# Editing a nanobody against an HNH endonuclease

The target is an HNH endonuclease from Hyphomonadaceae, and the sequence used here may be a single domain of the protein. The site combines helices, short strands and loops, with aromatic side chains lying among arginines and lysines.

Target sequence: MSGSKHRNRLPHAWFQSLWTKQDGHCAICGEPMPNSRFETPHANVWKKQRPTFDHIIPKSKHGDDKIENLQLAHAICNKTKGNRL

The binder is a nanobody (VHH) of 122 residues, numbered sequentially along its chain rather than by an antibody scheme.

Starting sequence: DVQLVESGGGSVQAGGSLRLSCAASGRTFYIFEMAWFRQAPGKEREFVVAIRWFDGDTSYADSVKGRFTISVDNAKDTVYLQMNSLKPEDTAVYYCAAESMDVPSDDDFQYWGLGTQVTVSS

Here is the predicted structure of the unmutated complex.
């Protein structure tokens, strides 16, 4: 059964779509992201490198939560970026 | 701001079964992974099982493989832990935990429930 486009509004479908679009790379720094804690040598690496949703236009600048305004980034890259464009 | 509430704990004889529930509320849209941990008196908290929200991939501690099964009902934002063939050494407080993609915190599992007691008597 091929994937149904009616399910693309679910968060896990958005994760998979963005992951594929970015080829598993952080949108901020360009480096690969793990998608499992077992891909990292320690929990401290996973904590910093785990994928997170990053708003292209930040919410503080009236960005929305639609998939078109989302990208994937390392937790640490996202945290460091804050609300910069 | 995810709230996690566990239920289904109780007392059972060895060999028995229990089903735990963890209901998530709040910003559940962004959950990446849900997990169960347990802590017996005088011991460190230990990992039991996790499930990735987006593909259902599961990871079990060796001590519970074949006896415990995690599942999720996405429509209810609820995770279940079916515990079969329970042993006295499974006695512990069981905690539900969630890792969220909308919090760029460098802590593992940003949200925790208050726990539910499971007691297995011989």
């Amino acid at each position: 059964m091929s994937g149904s486009k009616h399910r693309n509004r679910l968060p896990h479908a958005w994760f998979q779509s963005l992951w594929t679009k970015q080829d598993g790379h952080c949108a901020i720094c360009g480096e690969p992201m793990p998608n499992s804690r077992f891909e990292t040598p320690h929990a401290n690496v996973w904590k910093k490198q785990r994928p997170t949703f990053d708003h292209i236009i930040p919410k503080s600048k009236h960005g929305d939560d639609k998939i078109e305004n989302l990208q994937l980034a390392h937790a640490i890259c996202n945290k460091t970026k804050g609300n910069r464009l | 701001d995810v709230q996690l509430v566990e239920s289904g704990g109780g007392s059972v004889q060895a060999g028995g079964s229990l089903r735990l529930s963890c209901a998530a509320s709040g910003r559940t849209f962004y959950i990446f992974e849900m997990a169960w941990f347990r802590q017996a008196p005088g011991k460190e908290r230990e990992f039991v099982v996790a499930i990735r929200w987006f593909d259902g991939d599961t990871s079990y501690a060796d001590s519970v493989k074949g006896r415990f099964t995690i599942s999720v009902d996405n429509a209810k934002d609820t995770v279940y832990l079916q515990m079969n063939s329970l042993k006295p050494e499974d006695t512990a407080v069981y905690y539900c935990a969630a890792e969220s993609m909308d919090v760029p915190s460098d802590d593992d599992f940003q949200y925790w429930g208050l726990g539910t007691q499971v007691t297995v008597s011989s």

Each step edits the baseline, meaning the best design so far, and is compared with it. All structures and binding changes are computed, and none has been checked by experiment.

## CDR3 against the basic and aromatic patches

Step 1 is Asp107Thr, at a CDR3 residue that only grazes the target's Arg50. With Thr107 in place, the binder is predicted to outbind the baseline, and the edit is carried forward. The backbone at 107 now hydrogen-bonds to that arginine. A compact, neutral side chain may help the loop settle into position for this bond.

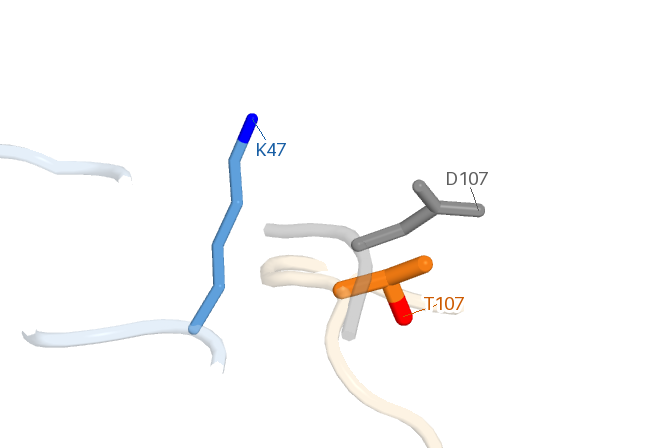
Asp107Thr near the target's Lys47, with the old side chain gray, the new one orange and target residues blue. Throughout, dashed lines are the polar contacts of just the one model drawn; a bond that most other predictions lack is treated as absent in the text.

Step 2 is Glu99Gly. This CDR3 glutamate forms salt bridges with the target's Arg37 and Arg50, hydrogen-bonds to its Trp46, and packs against Trp46 and Arg50. The binder bearing Gly99 is predicted to stick far worse than the baseline, and the edit is dropped. No reliable pose emerges. Glycine has neither the charge nor the reach of glutamate, so the edit probably removes a central anchor.

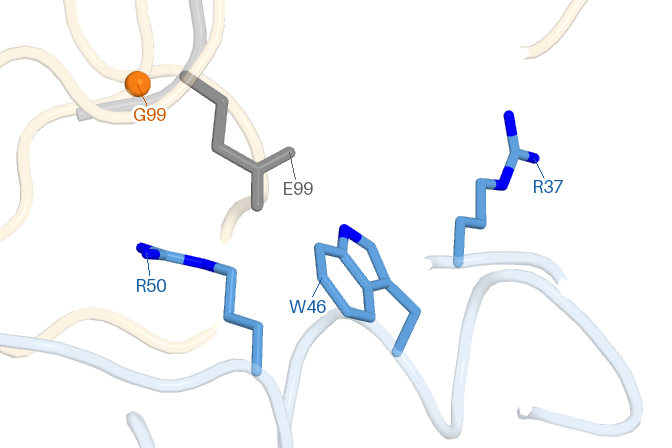
Glu99Gly with the target's Arg37, Trp46 and Arg50.

Step 3 is Met101Phe. The CDR3 methionine lies against the target's Phe15, Pro51, Thr52 and Phe53, and pairs backbone to backbone with Phe53. Predicted binding goes down sharply, so methionine stays. The variant cannot be placed with confidence. Phenylalanine is hydrophobic too, but its rigid ring may not fit a space that methionine can bend into.

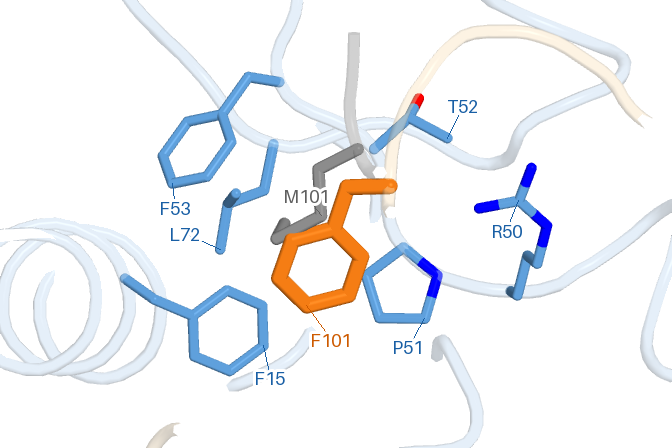
Met101Phe among the target's Phe15, Pro51, Thr52 and Phe53.

## The CDR2 flank

Step 4 is Ser59Lys, where the binder's serine rests on the target's Phe38. Relative to the baseline, the edit makes the modelled interaction neither stronger nor weaker, and it is not kept. Lysine rests on the same ring, and the binder's Glu33 gains packing against the target's Arg37. This contact seems undemanding about side-chain length.

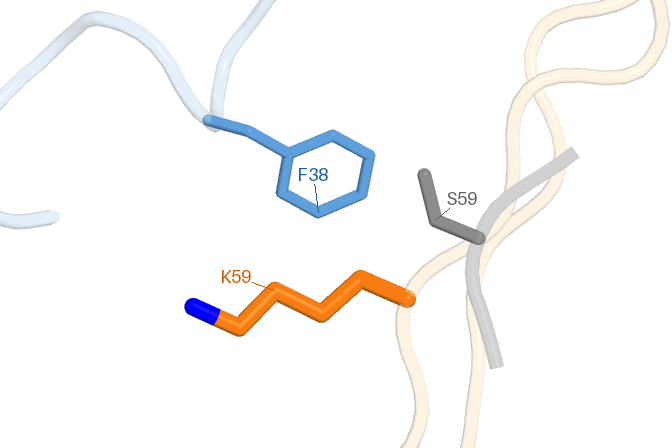
Ser59Lys beside the target's Phe38.

## The middle of CDR3 and its CDR1 neighbor

Step 5 is Ser105Asn, at a residue whose backbone hydrogen-bonds to the target's Arg50. With Asn105, the binder appears in the prediction to match the baseline, so serine remains. The backbone bond survives, as it can with either small polar side chain. The binder's Pro104 gains packing on the target's Ala75, while its Asp106 loses a salt bridge to the target's Lys79, and these shifts may offset each other.

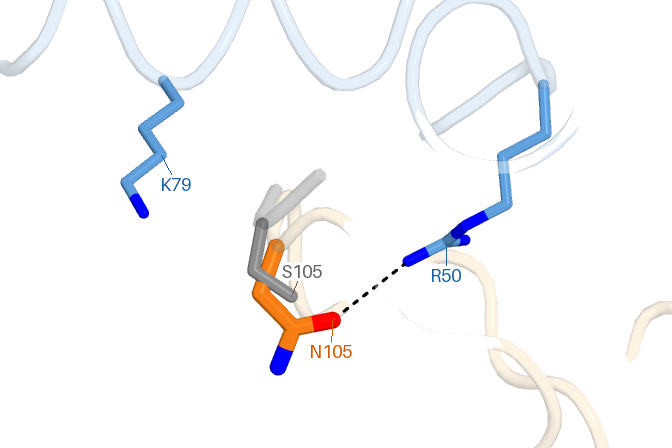
Ser105Asn with the target's Arg50 and Lys79.

Step 6 is Val103Gln. Valine also meets the target's Arg50 through a backbone hydrogen bond. The binder bearing Gln103 is expected to stick less well than the baseline, and the edit is discarded. Its pose is uncertain, so contacts offer no explanation. One possibility is that the branched valine helps hold the loop in shape.

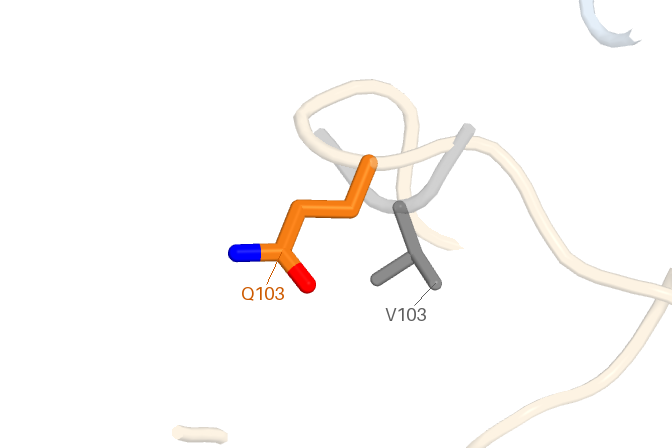
Val103Gln, with no target residue close enough to be drawn.

Step 7 is Phe32Tyr, in CDR1, where the ring packs against the target's Phe15 and Trp46. Computed binding goes down, and phenylalanine is retained. No dependable pose is found for the variant. Tyrosine adds only a hydroxyl, which suggests that this aromatic patch lacks room or a partner for a polar group.

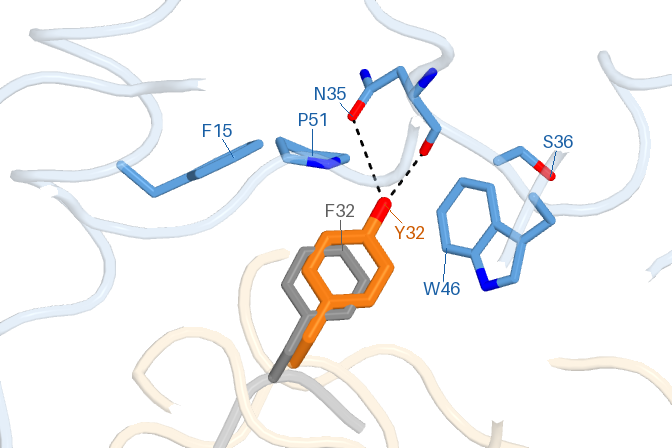
Phe32Tyr among the target's Phe15, Asn35, Trp46 and Pro51.

Step 8 is Ser105Gly, returning to the serine whose backbone bonds to the target's Arg50. The edit makes the predicted interaction stronger, and it joins the baseline. Gly105 instead forms backbone-to-backbone hydrogen bonds with the target's Ala75 and Ile76, although the binder's Asp106 loses its salt bridge to Lys79. Glycine can adopt backbone angles that strain other residues, and it probably lets the loop approach this helix more closely than serine or asparagine can.

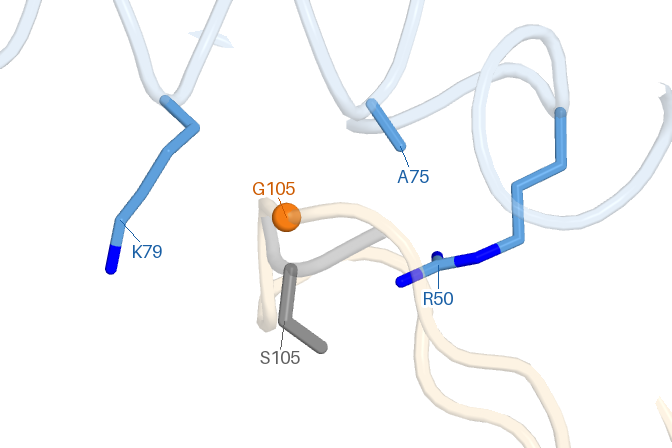
Ser105Gly with the target's Arg50, Ala75 and Lys79.

## Along CDR3

Step 9 is Gln110His, where glutamine makes only glancing contact with the target's Arg50. With His110, the binder is predicted to underperform the baseline, and the edit is set aside. Histidine likewise just brushes the arginine. The binder's Phe54 gains a backbone hydrogen bond to the target's His12, but its Gly105 loses the bond to Ile76 and its Asp106 comes away from Lys48. The cost may lie in this loosening of CDR3.

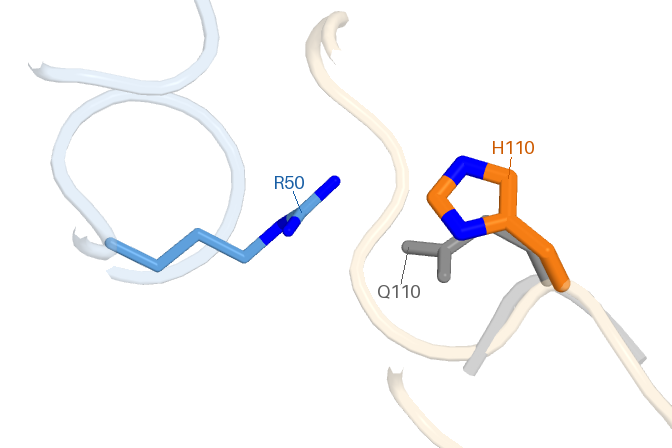
Gln110His near the target's Arg50.

Step 10 is Asp106Leu, replacing an aspartate that packs against the target's Lys48. The binder bearing Leu106 is modelled as sticking worse than the baseline, so aspartate stays. Leucine touches more of the target, reaching Lys48, Ala75, Ile76 and Lys79. However, the binder's Gly105 gives up its bonds to Ala75 and Ile76 for one to Arg50. The extra packing apparently cannot repay the shifted backbone and the loss of negative charge among lysines.

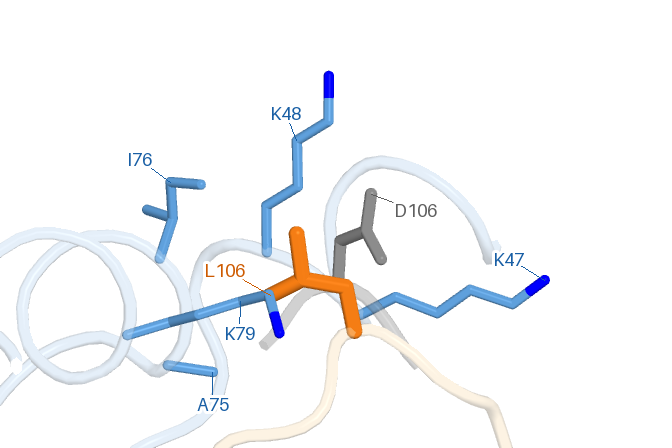
Asp106Leu with the target's Lys48, Ala75, Ile76 and Lys79.

Step 11 is Met101Leu, at the methionine that contacts the target's Phe15 and the stretch from Pro51 to Phe53. Predicted binding stays put, and the baseline is unchanged. Leucine keeps the packing on Phe15 and Phe53 and the backbone pairing with Phe53, but not the contacts with Pro51 and Thr52. The binder's Phe54 gains a backbone hydrogen bond to the target's His12. An aliphatic side chain near methionine's size seems sufficient here.

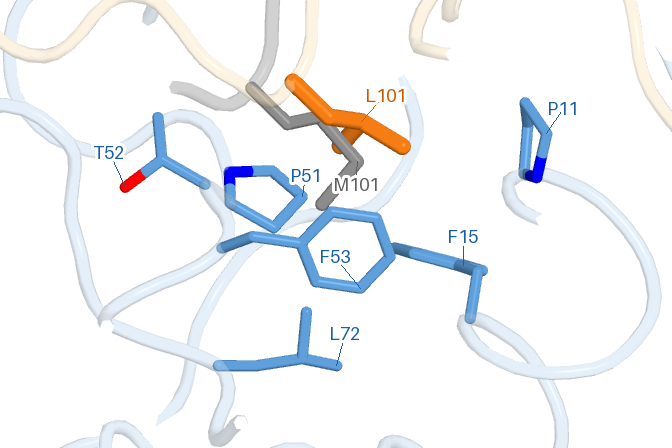
Met101Leu among the target's Phe15, Pro51, Thr52 and Phe53.

Step 12 is Phe109Trp, at a ring that lies against the target's Arg37. Relative to the baseline, the edit makes the computed interaction stronger, and it is adopted. Tryptophan packs on the same arginine and acquires no new partner. Its larger, electron-rich ring plausibly makes a better cation-π surface for the arginine's positive charge.

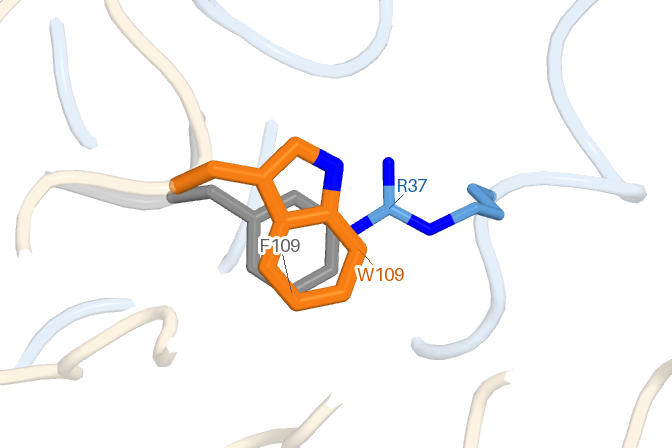
Phe109Trp against the target's Arg37.

## CDR1 and CDR3 together

Step 13 combines Tyr30Ser and Gln110His. The CDR1 tyrosine packs on the target's Phe53, while the CDR3 glutamine skims its Arg50. With both edits in place, the binder is predicted to outbind the baseline, and both are carried forward.

Ser30 hardly reaches the target's Phe53, but the binder's Phe29 now packs there, and His110 hydrogen-bonds to the target's Arg50. The binder's Arg27 gains a salt bridge to Asp65, and its Phe54 gains packing on Asn35. Meanwhile, its Glu99 and Met101 lose packing on Arg50 and Pro51, respectively. Removing the tyrosine may let CDR1 reseat itself, but neither edit can be credited separately. His110 alone lowered predicted binding on a baseline lacking Trp109, so its effect may depend on its surroundings.

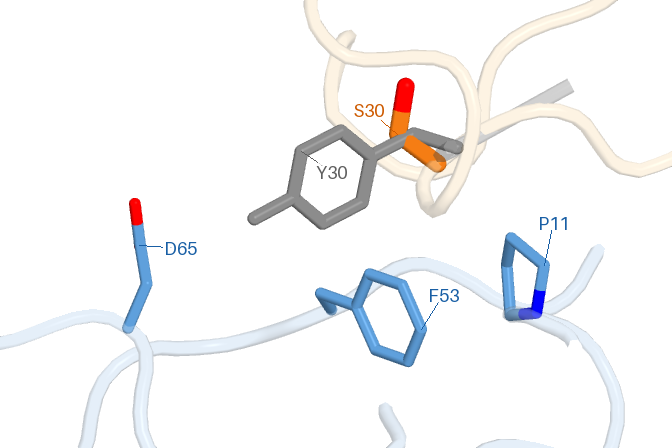
Tyr30Ser with the target's Pro11, Phe53 and Asp65.

## Around CDR3 and the CDR2 turn

Step 14 is Thr107Tyr, where threonine's backbone hydrogen-bonds to the target's Arg50. The binder bearing Tyr107 is expected to stick worse than the baseline, so threonine is kept. The backbone bond persists, and the binder's Trp53 gains packing on the target's His12. These contacts do not explain the decline, though a bulky ring may suit the loop less well than compact threonine.

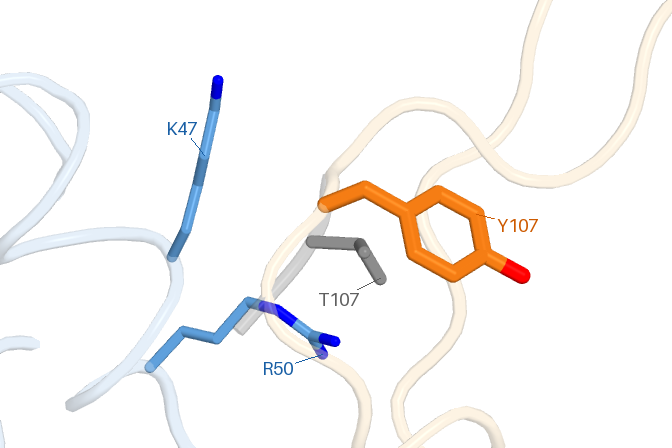
Thr107Tyr near the target's Lys47 and Arg50.

Step 15 is Gly56Asp, at a CDR2 position with no lasting contact with the target. Modelled binding stays about level, and glycine remains. Aspartate finds no steady partner either. The binder's Trp53 gains packing on the target's His12, while its Phe54 loses packing on His12 and Asn35, which may amount to an even trade.

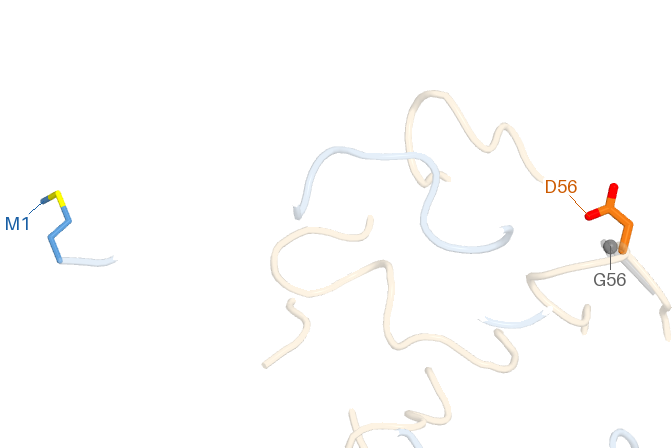
Gly56Asp with the target's Met1.

Step 16 is Ser100Trp, at another CDR3 residue whose backbone bonds to the target's Arg50. The edit makes the predicted interaction far weaker and is rejected. No trustworthy pose results, so the cause is unclear. So large a ring between the binder's Glu99 and Met101 could distort the segment that carries both.

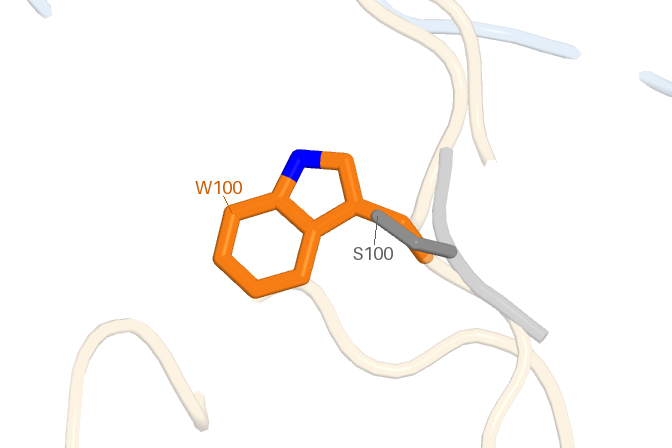
Ser100Trp laid onto the earlier design's pose, with no target residue close enough to be drawn.

Step 17 is Asp106Arg, again replacing the aspartate beside the target's Lys48. With Arg106, the binder is predicted to underperform the baseline by a wide margin, and aspartate stays. The model settles on no convincing pose. Leucine merely removed the negative charge, whereas arginine reverses it, probably bringing repulsion from this basic patch.

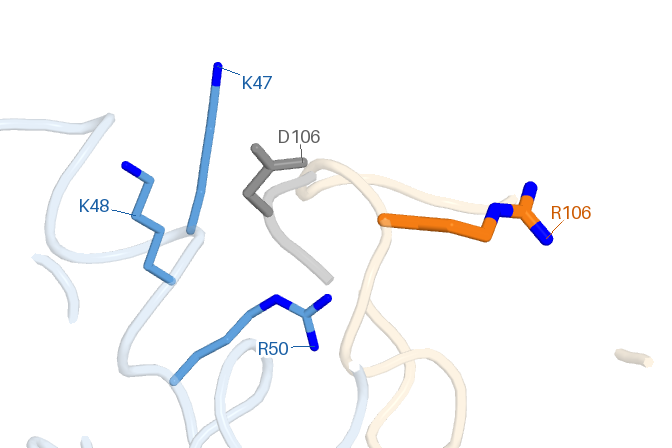
Asp106Arg laid onto the earlier design's pose, with the target's Lys47, Lys48 and Arg50.

Step 18 is Met101Lys. Methionine now packs on the target's Phe15, Thr52 and Phe53 and still pairs with the backbone of Phe53. The binder bearing Lys101 is predicted to stick far worse than the baseline, and the edit is dropped. Its placement is unresolved. Lysine is flexible like methionine, but it would likely bury a charge in a hydrophobic space.

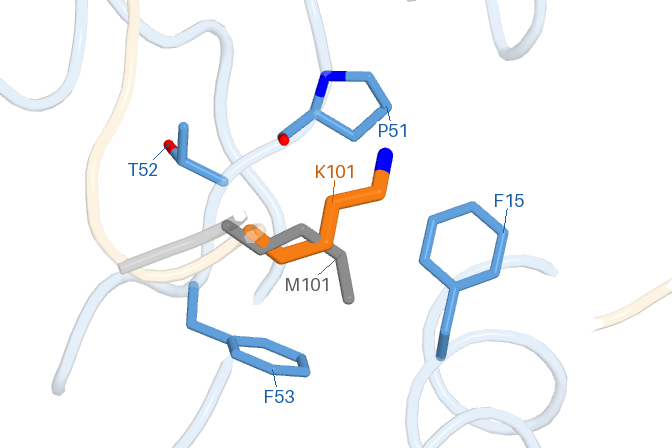
Met101Lys laid onto the earlier design's pose, with the target's Phe15, Pro51, Thr52 and Phe53.

## The resulting interface

The best design is the one from step 13, carrying Tyr30Ser, Ser105Gly, Asp107Thr, Phe109Trp and Gln110His. It is predicted to bind far better than the starting nanobody, and its interface is modelled with confidence.

Final sequence: DVQLVESGGGSVQAGGSLRLSCAASGRTFSIFEMAWFRQAPGKEREFVVAIRWFDGDTSYADSVKGRFTISVDNAKDTVYLQMNSLKPEDTAVYYCAAESMDVPGDTDWHYWGLGTQVTVSS

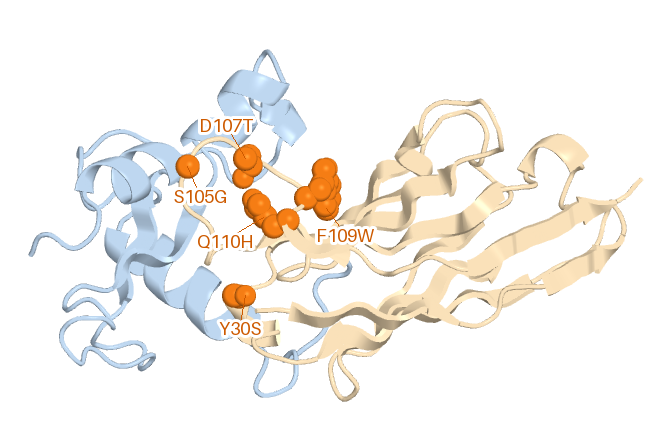
The whole final complex, with the target pale blue, the binder pale orange and the side chains that differ from the start as orange spheres.

The predictions favor a binder that meets the target's basic face with acidic side chains and well-placed backbone. The binder's Glu33, Glu99 and Asp108 form salt bridges with the target's Arg37, and Trp109 lays a broad ring against it, though Glu33 and Asp108 were never varied. The target's Arg50 hydrogen-bonds to the binder's His110 and to its backbone at 100, 103 and 107. That loop does best with compact residues, namely Ser100, Val103, Gly105 and Thr107, and with Asp106 beside the target's Lys48.

On the aromatic patch formed by the target's Phe15, Trp46 and Phe53, the predictions favor phenylalanine at binder position 32 and methionine or leucine at 101. Ser30 is supported only together with His110, while binder positions 56 and 59 tolerate the edits tried. The changes to avoid in the binder are removing the Glu99 side chain, adding a hydroxyl at 32, placing a ring or positive charge at 101, enlarging 100, 103 or 107, and trading the acid at 106 for a hydrophobic or, above all, a basic side chain.